A methionine sat in the middle of this site, just past the end of a short helix, with a flexible, greasy side chain that several binder residues could reach at once. It belonged to our target, subunit F of a bacterial V-type ATP synthase.

The target sequence was: MSYNKLAAIGEWSTVFPLKTMGIDEYPVQEIDDIPKLLRNLALSKEFGIIFVQENLLEQIEEVIAEFADKDLPAIILIPSVSGSEKLGVSIIRNTMKKAAGRDIMAEEGE

The starting design, a three-helix minibinder of 75 residues, was: QSEALKMLKEFRNMSDDEIAELAKKYVKEIAKRLKEKGEEVDEEEYAEMLKNMLKILKIVKEHIKEWLKLIDDNN

Computed backbone of the complex, before any changes:
Amino acid sequence: MSYNKLAAIGEWSTVFPLKTMGIDEYPVQEIDDIPKLLRNLALSKEFGIIFVQENLLEQIEEVIAEFADKDLPAIILIPSVSGSEKLGVSIIRNTMKKAAGRDIMAEEGE
Amino acid sequence: QSEALKMLKEFRNMSDDEIAELAKKYVKEIAKRLKEKGEEVDEEEYAEMLKNMLKILKIVKEHIKEWLKLIDDNN
């Protein structure tokens, strides 16, 4: 009963593979309030480990601190699969650099 | 034992080769779904996704392994 399940919170691409391993998935596209979900999962006493995609860290730092001195659950950070923000920015910069011969996106992102 | 516990144990027991094949399968599915949304994945992006998927599966496997030791001691 207690602490006998595993959960994962992250982008669909990161968490759907974990479902096939018997881990309860929580895709962020379906979550209104990620810190609240994490806190509720941790307080439920159902999960021994909760995996969280590392790019969510800034949003959940306070929840992690709330459980830092407790033995369970273990909140474990995992990498993102795609880094989609990084890929999107890189593609835009390459296109503009190719057309203009320099990196215009660095000036806009400043 | 629940069905989820059985699945966790099966994953723990996978060899490195089985994990690598699983990672390739998932990255292929991700790329397929991205293409359906109009997002092409080039060769460099595909390789990065595979590398990251392998990291994810290895991290998760190691934590599952330690978790199963703890619950097996209580059984």
């Amino acid at each position: 009963m207690s602490y006998n399940k595993l959960a994962a919170i992250g982008e669909w691409s990161t968490v759907f593979p974990l479902k096939t391993m018997g881990i309860d998935e929580y895709p962020v596209q379906e979550i209104d309030d990620i810190p609240k979900l994490l806190r509720n999962l941790a307080l439920s006493k159902e999960f021994g480990i909760i995996f969280v995609q590392e790019n969510l860290l800034e949003q959940i730092e306070e929840v992690i601190a709330e459980f830092a001195d407790k033995d369970l659950p273990a909140i474990i950070l995992i990498p993102s699969v795609s880094g989609s923000e990084k890929l999107g920015v890189s593609i835009i910069r390459n296109t503009m650099k190719k057309a203009a011969g320099r990196d215009i996106m660095a000036e806009e992102g400043e | 034992q629940s069905e989820a516990l059985k699945m966790l144990k099966e994953f723990r027991n996978m060899s490195d080769d089985e994990i690598a094949e699983l990672a390739k399968k998932y990255v292929k599915e991700i790329a397929k779904r991205l293409k359906e949304k109009g997002e092409e994945v080039d060769e460099e992006e595909y390789a990065e996704m595979l590398k990251n998927m392998l990291k994810i599966l290895k991290i998760v496997k190691e934590h599952i392994k330690e978790w199963l030791k703890l619950i097996d001691d209580n059984n």

Every structure and binding effect here was computed, not measured. Replacements were always in the binder, and the residues they touched were the target's. Binder helix 1 lay against that methionine, M21, and its neighbour G22. Helix 2 covered the target's W12, F16 and P17, while helix 3 ran from the target's V81 loop across its strands.

We begin with A4Y+M7Y+M49L. A4 had touched target G22, M7 had covered T20 through G22, and M49 had met V81. This variant was predicted to bind far worse than the start. Y4 hydrogen-bonded to the backbone of L6 and G22, Y7 kept only M21, and L49 stayed on V81. Perhaps two rigid rings were too bulky where helix 1 approached the target.

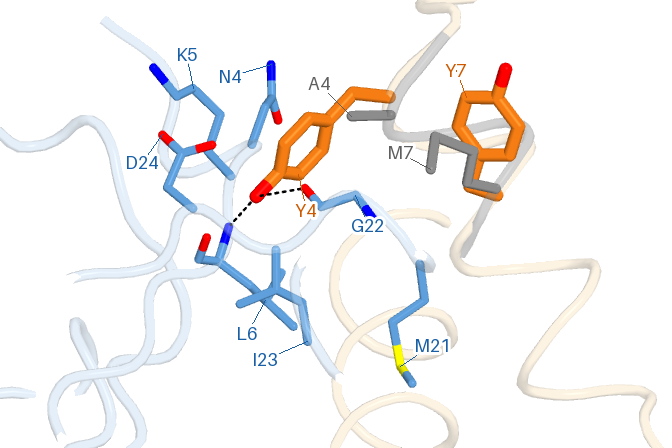
M7Y and A4Y near target L6, M21 and G22, with old side chains gray, new ones orange and target residues blue. Each close-up shows one of several predicted models, with close polar atoms joined by dashes; some don't hold up in repeat predictions, and the text doesn't count them.

In N52W+M53Y+I59L+W67Y, everything fell on helix 3. N52 had hydrogen-bonded to the target's V81 backbone, M53 had touched P17 and V81, I59 had met P79, and W67 had covered N4, L6 and I49. The predicted effect was strongly negative. The binder shifted, W52, Y53 and Y67 found new backbone partners, and binder positions 49, 53 and 56 all left V81. That disrupted cluster may explain the loss.

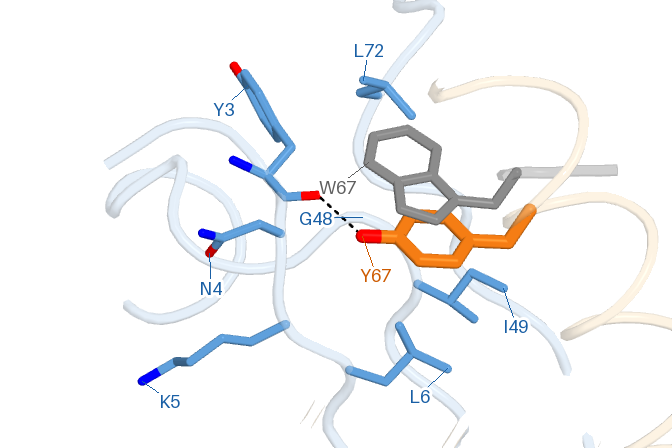
W67Y among target Y3, L6, G48 and I49.

Next came F11W+I59P+I64V, at residues that had rested on target M21, P79 and L6, respectively. It came out far behind in the prediction. W11 still reached M21, but P59 had no lasting contact and V64 only grazed L6. Proline lacks the backbone NH that a helix relies on, so distortion of helix 3 was a plausible contributor.

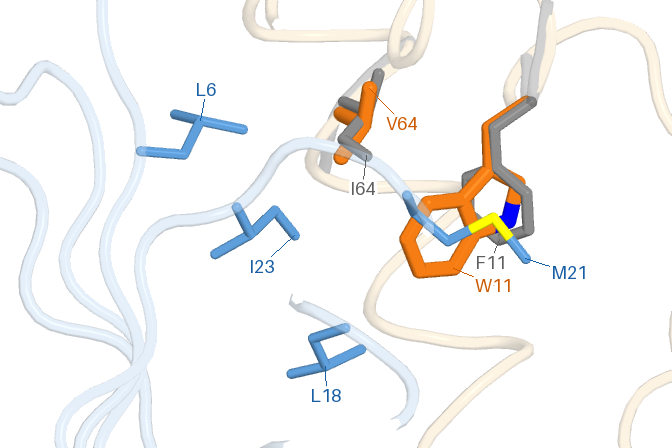
F11W and I64V beside target L6, L18, M21 and I23.

What about L22F+E48L+I59M+W67F? Binder L22 and E48 had only brushed target M21 and V81, while I59 lay on P79 and W67 on N4, L6 and I49. The set was predicted to be neutral, and the start remained the parent sequence. F22 settled against M21, M59 added I78, and F67 added G48. Apparently extra nonpolar contact was not enough, or gains and losses cancelled.

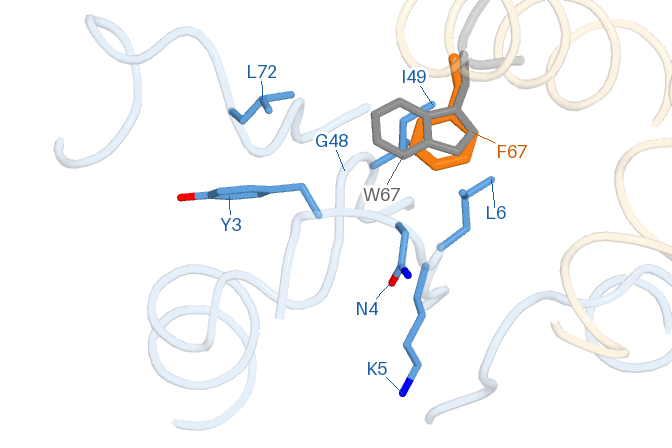
W67F with target N4, L6, G48 and I49.

Now consider L8Q+Y26N+L54I+K55R. L8 had touched target L6 and shared a backbone hydrogen bond with M21. Y26 had covered F16 and P17, hydrogen-bonding to T20 and the P17 backbone. L54 had no steady partner, and K55 skimmed P79. This variant was predicted to bind better and became the parent sequence.

Q8 kept L6 and exchanged the M21 bond for one to the G22 backbone. R55 lay against P79, N26 kept F16 and P17 without the tyrosine's hydrogen bonds, and I54 stayed out of contact. An amide suits exposed loop backbone, and arginine offers a flat face to a proline ring, so either could have helped, though neither was tested alone.

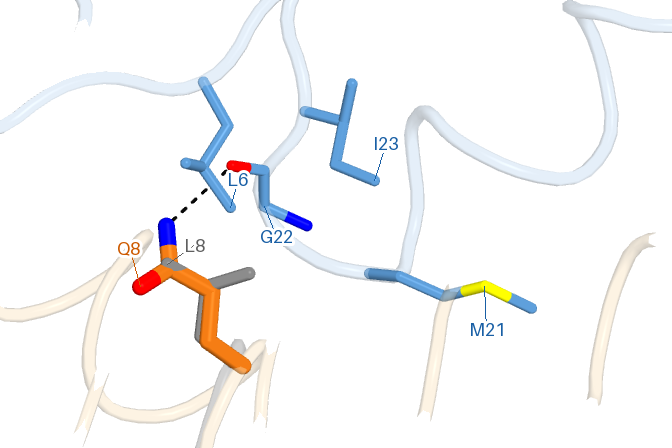
L8Q next to target L6, M21, G22 and I23.

On that background came A4S+N26H+I30V. A4 had met target G22, N26 had touched F16 and P17, and I30 had spanned W12, S13, F16 and V81. The combination was predicted to weaken binding. S4 stayed on G22, but H26 lost F16 and V30 lost V81. Valine, one carbon smaller, was perhaps too short to bridge the target's helix and loop.

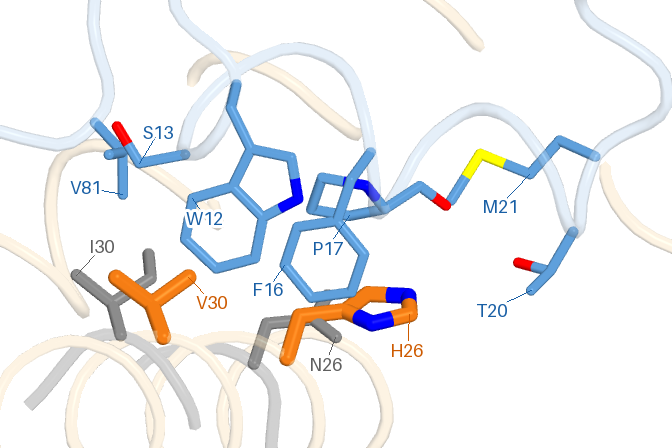
I30V and N26H facing target W12, S13, F16, P17 and V81.

I30V+R55W+V60W changed that same bridging isoleucine, along with R55 on target P79 and V60 on L18 and F51. It was predicted to be strongly deleterious. V30 again missed V81, and W55 kept P79. W60 spread to L6, M21 and I23, while binder M7 lost T20 and G22 and Q8 lost its G22 bond. The large ring probably crowded helix 1.

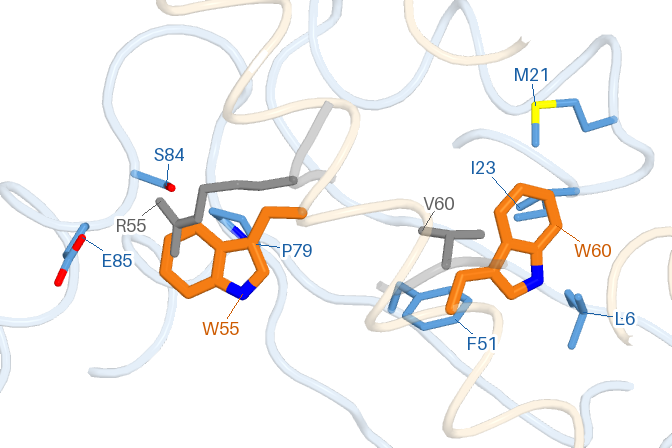
V60W and R55W with target L6, M21, I23, F51 and P79.

In A4K+L34K+L70Y, only A4 had held a steady contact, with target G22. The variant came out ahead in the prediction, and all three replacements entered the parent sequence. K4 kept G22 and formed a salt bridge with D24, Y70 reached L72, and K34 had no regular partner. Pairing a charge and covering a leucine, both at the edge of the site, were reasonable explanations, but their contributions could not be separated.

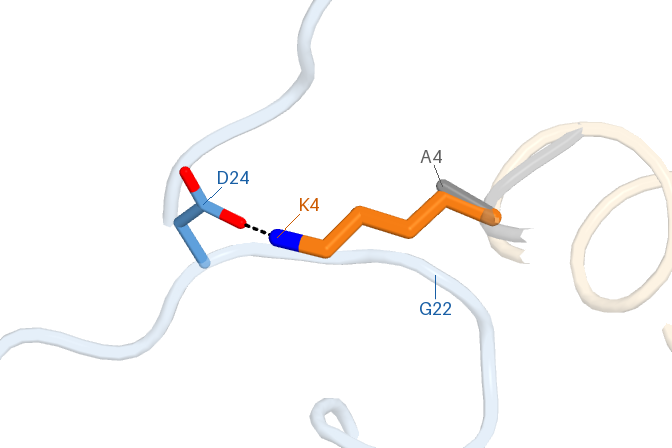
A4K beside target G22 and D24.

Then there was N26F+E29T+I59F. N26 had lain over target F16 and P17, E29 against F16, and I59 against P79. Predicted binding hardly changed, so the parent sequence stood. F26 added M21, T29 kept F16, and F59 traded P79 for I76 and I78. These nonpolar surfaces seemed to accommodate rings without obviously rewarding them.

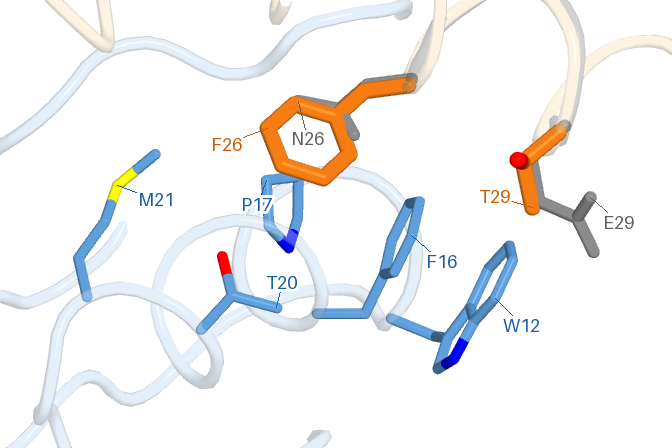
N26F and E29T near target F16, P17 and M21.

Take Q8G+L22I+E29D+I59A. Q8 had touched target L6 and bonded to the G22 backbone, binder L22 had grazed M21, and E29 and I59 had met F16 and P79. The predicted effect was negative. G8 made only a backbone bond to M21, I22 remained marginal, D29 scarcely reached F16, and A59 lost its contact. Shortening three side chains likely left too much surface uncovered.

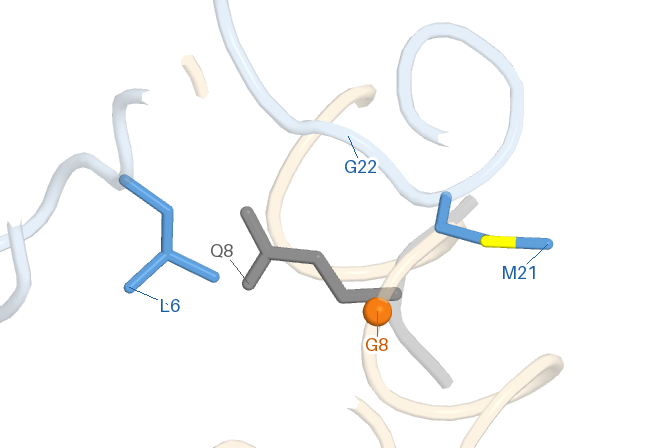
Q8G alongside target L6, M21 and G22.

With I30T+N52K+L57A+H63F, recall that I30 had bridged target S13, F16 and V81, and N52 had bonded to the V81 backbone. L57 had leaned on M21, and H63 on F51 and I76. This variant was predicted to bind worse. T30 and A57 made only glancing contact, and K52 bonded to the G83 backbone instead. F63 gained I92 and M96, which apparently could not offset a thinner central interface.

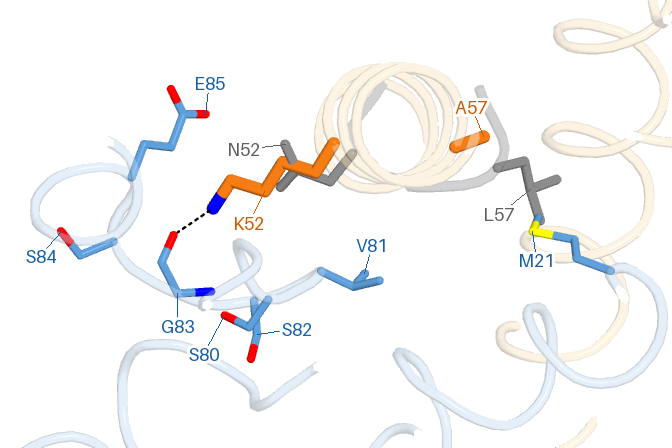
N52K and L57A with target M21, V81 and G83.

N52S+L57N+I64T replaced the asparagine at target V81, the leucine at M21, and the isoleucine at L6 and I23. It was predicted to weaken binding greatly. S52 touched V81 without the hydrogen bond, N57 only brushed L18 and M21, and T64 lost I23. Small polar groups are poor partners for greasy surfaces, which probably compounded the missing bond.

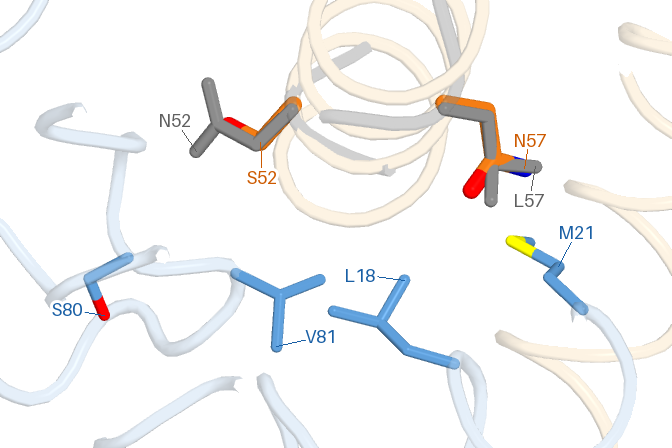
N52S and L57N near target L18, M21, S80 and V81, with the old binder laid onto the new pose.

In N26L+E29F+N52T, N26 had touched target F16 and P17, E29 had touched F16, and N52 had held the V81 backbone. The prediction put this variant far behind. L26 kept its partners and F29 added W12, but T52 lost the hydrogen bond, and binder I30 and I56 both left V81. One reading was that asparagine helped position this loop for its nonpolar neighbours.

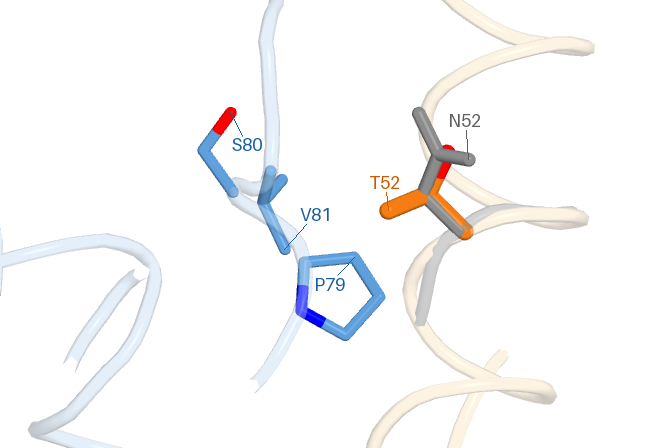
N52T by target P79, S80 and V81, with the old binder superimposed on the new pose.

Q1H+F11L+R33E altered Q1, which had hydrogen-bonded to the target's N4 backbone, F11, which had met M21, and R33, which had lain against W12. Predicted binding was far worse. H1 lost the bond, while L11 and E33 kept their partners. Those modest changes did not fully explain so large a drop, although an acid generally suits a tryptophan face less well than arginine does.

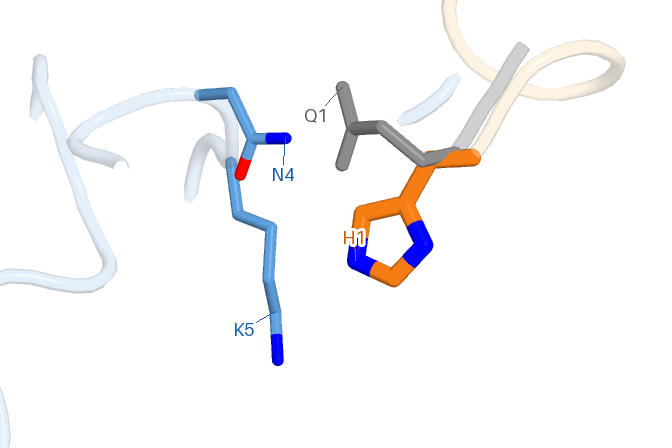
Q1H next to target N4 and K5.

How about Q8N+F11S+L22F+V60F? Q8 had engaged target L6 and G22, F11 and more faintly L22 had touched M21, and V60 had sat on L18 and F51. The set was predicted to be deleterious. N8 made backbone bonds but lost L6, S11 stayed by M21, and F22 met T20. F60 spread to M21, I23 and I78, the binder moved, and its H63 left F51 and I76. Again, bulk at position 60 may have displaced neighbours.

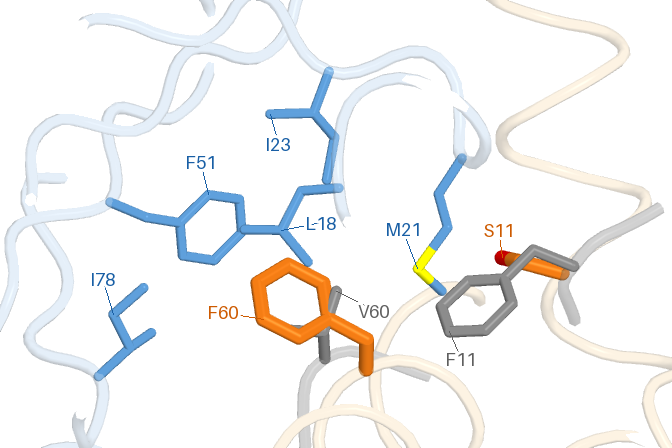
V60F and F11S among target L18, M21, I23, F51 and I78, with the old binder overlaid on the new pose.

For F11L+E29Y+M49Y+Y70E, the old partners on the target were M21, F16, V81 and L72, in that order. This variant came out behind in the prediction. The first three positions kept those partners, and Y49 added S82, but E70 let go of L72. Losing the aromatic rings at binder positions 11 and 70 was a possible cause.

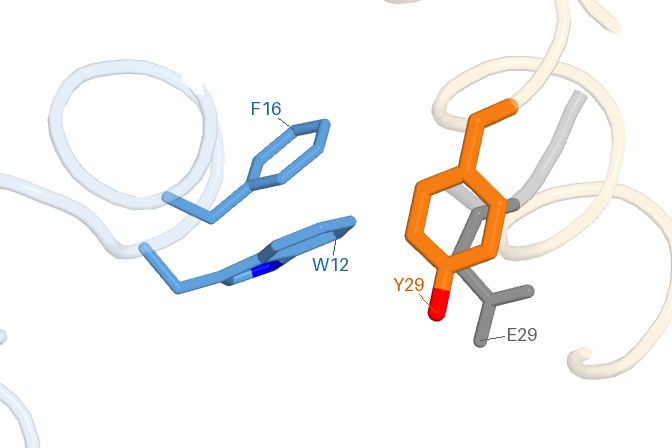
E29Y beside target W12 and F16.

R33Y+M49P+H63L changed R33 on target W12, M49 on V81, and H63 on F51 and I76. The predicted effect was large and negative. Y33 kept W12, L63 added M96 and I104, and binder R55 gained a salt bridge to E85, but P49 hardly reached V81. A proline within helix 3 may have outweighed those gains.

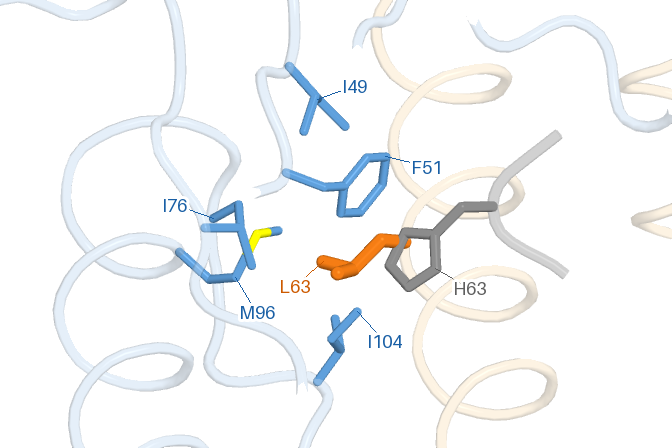
H63L surrounded by target F51, I76, M96 and I104.

The best design overall therefore carried A4K+L8Q+Y26N+L34K+L54I+K55R+L70Y. It was predicted to bind better than the start, and its interface was modelled with confidence.

Its sequence was: QSEKLKMQKEFRNMSDDEIAELAKKNVKEIAKRKKEKGEEVDEEEYAEMLKNMIRILKIVKEHIKEWLKYIDDNN

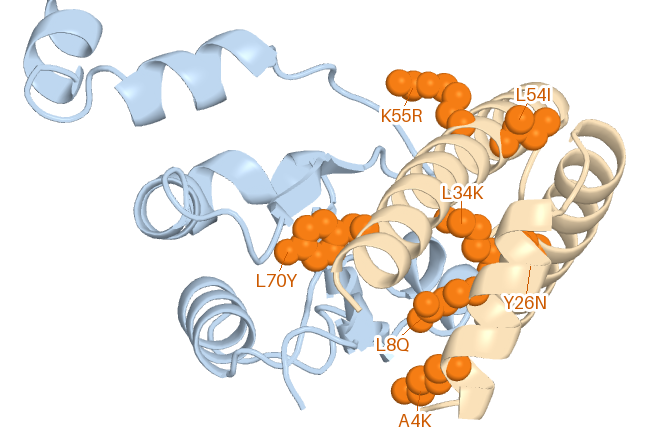
The final complex, with the target pale blue, the binder pale orange and side chains that differ from the start as orange spheres.

So what did this target want? Replacements always came in groups, so each lesson was an inference. The predictions favored a nonpolar centre, with binder M7, F11 and L57 around target M21, a compact V60 against L18 and F51, and I64 and an aromatic residue at position 67 over L6. They also favored enclosing target V81 with binder I30, M49, M53 and I56, while N52 bonded to its backbone. Every variant that replaced N52, I30, F11 or V60 fell behind.

Around that centre, the favored sets supplied a glutamine at binder position 8 for the G22 backbone, a lysine at 4 for D24, an arginine at 55 for P79, and a tyrosine at 70 for L72. Positions 26 and 59 appeared more permissive. The predictions argued against proline in helix 3, large rings at position 60, and small or polar residues in place of the central nonpolar ones. New contacts seldom seemed to pay when existing ones around the target's M21 and V81 were given up.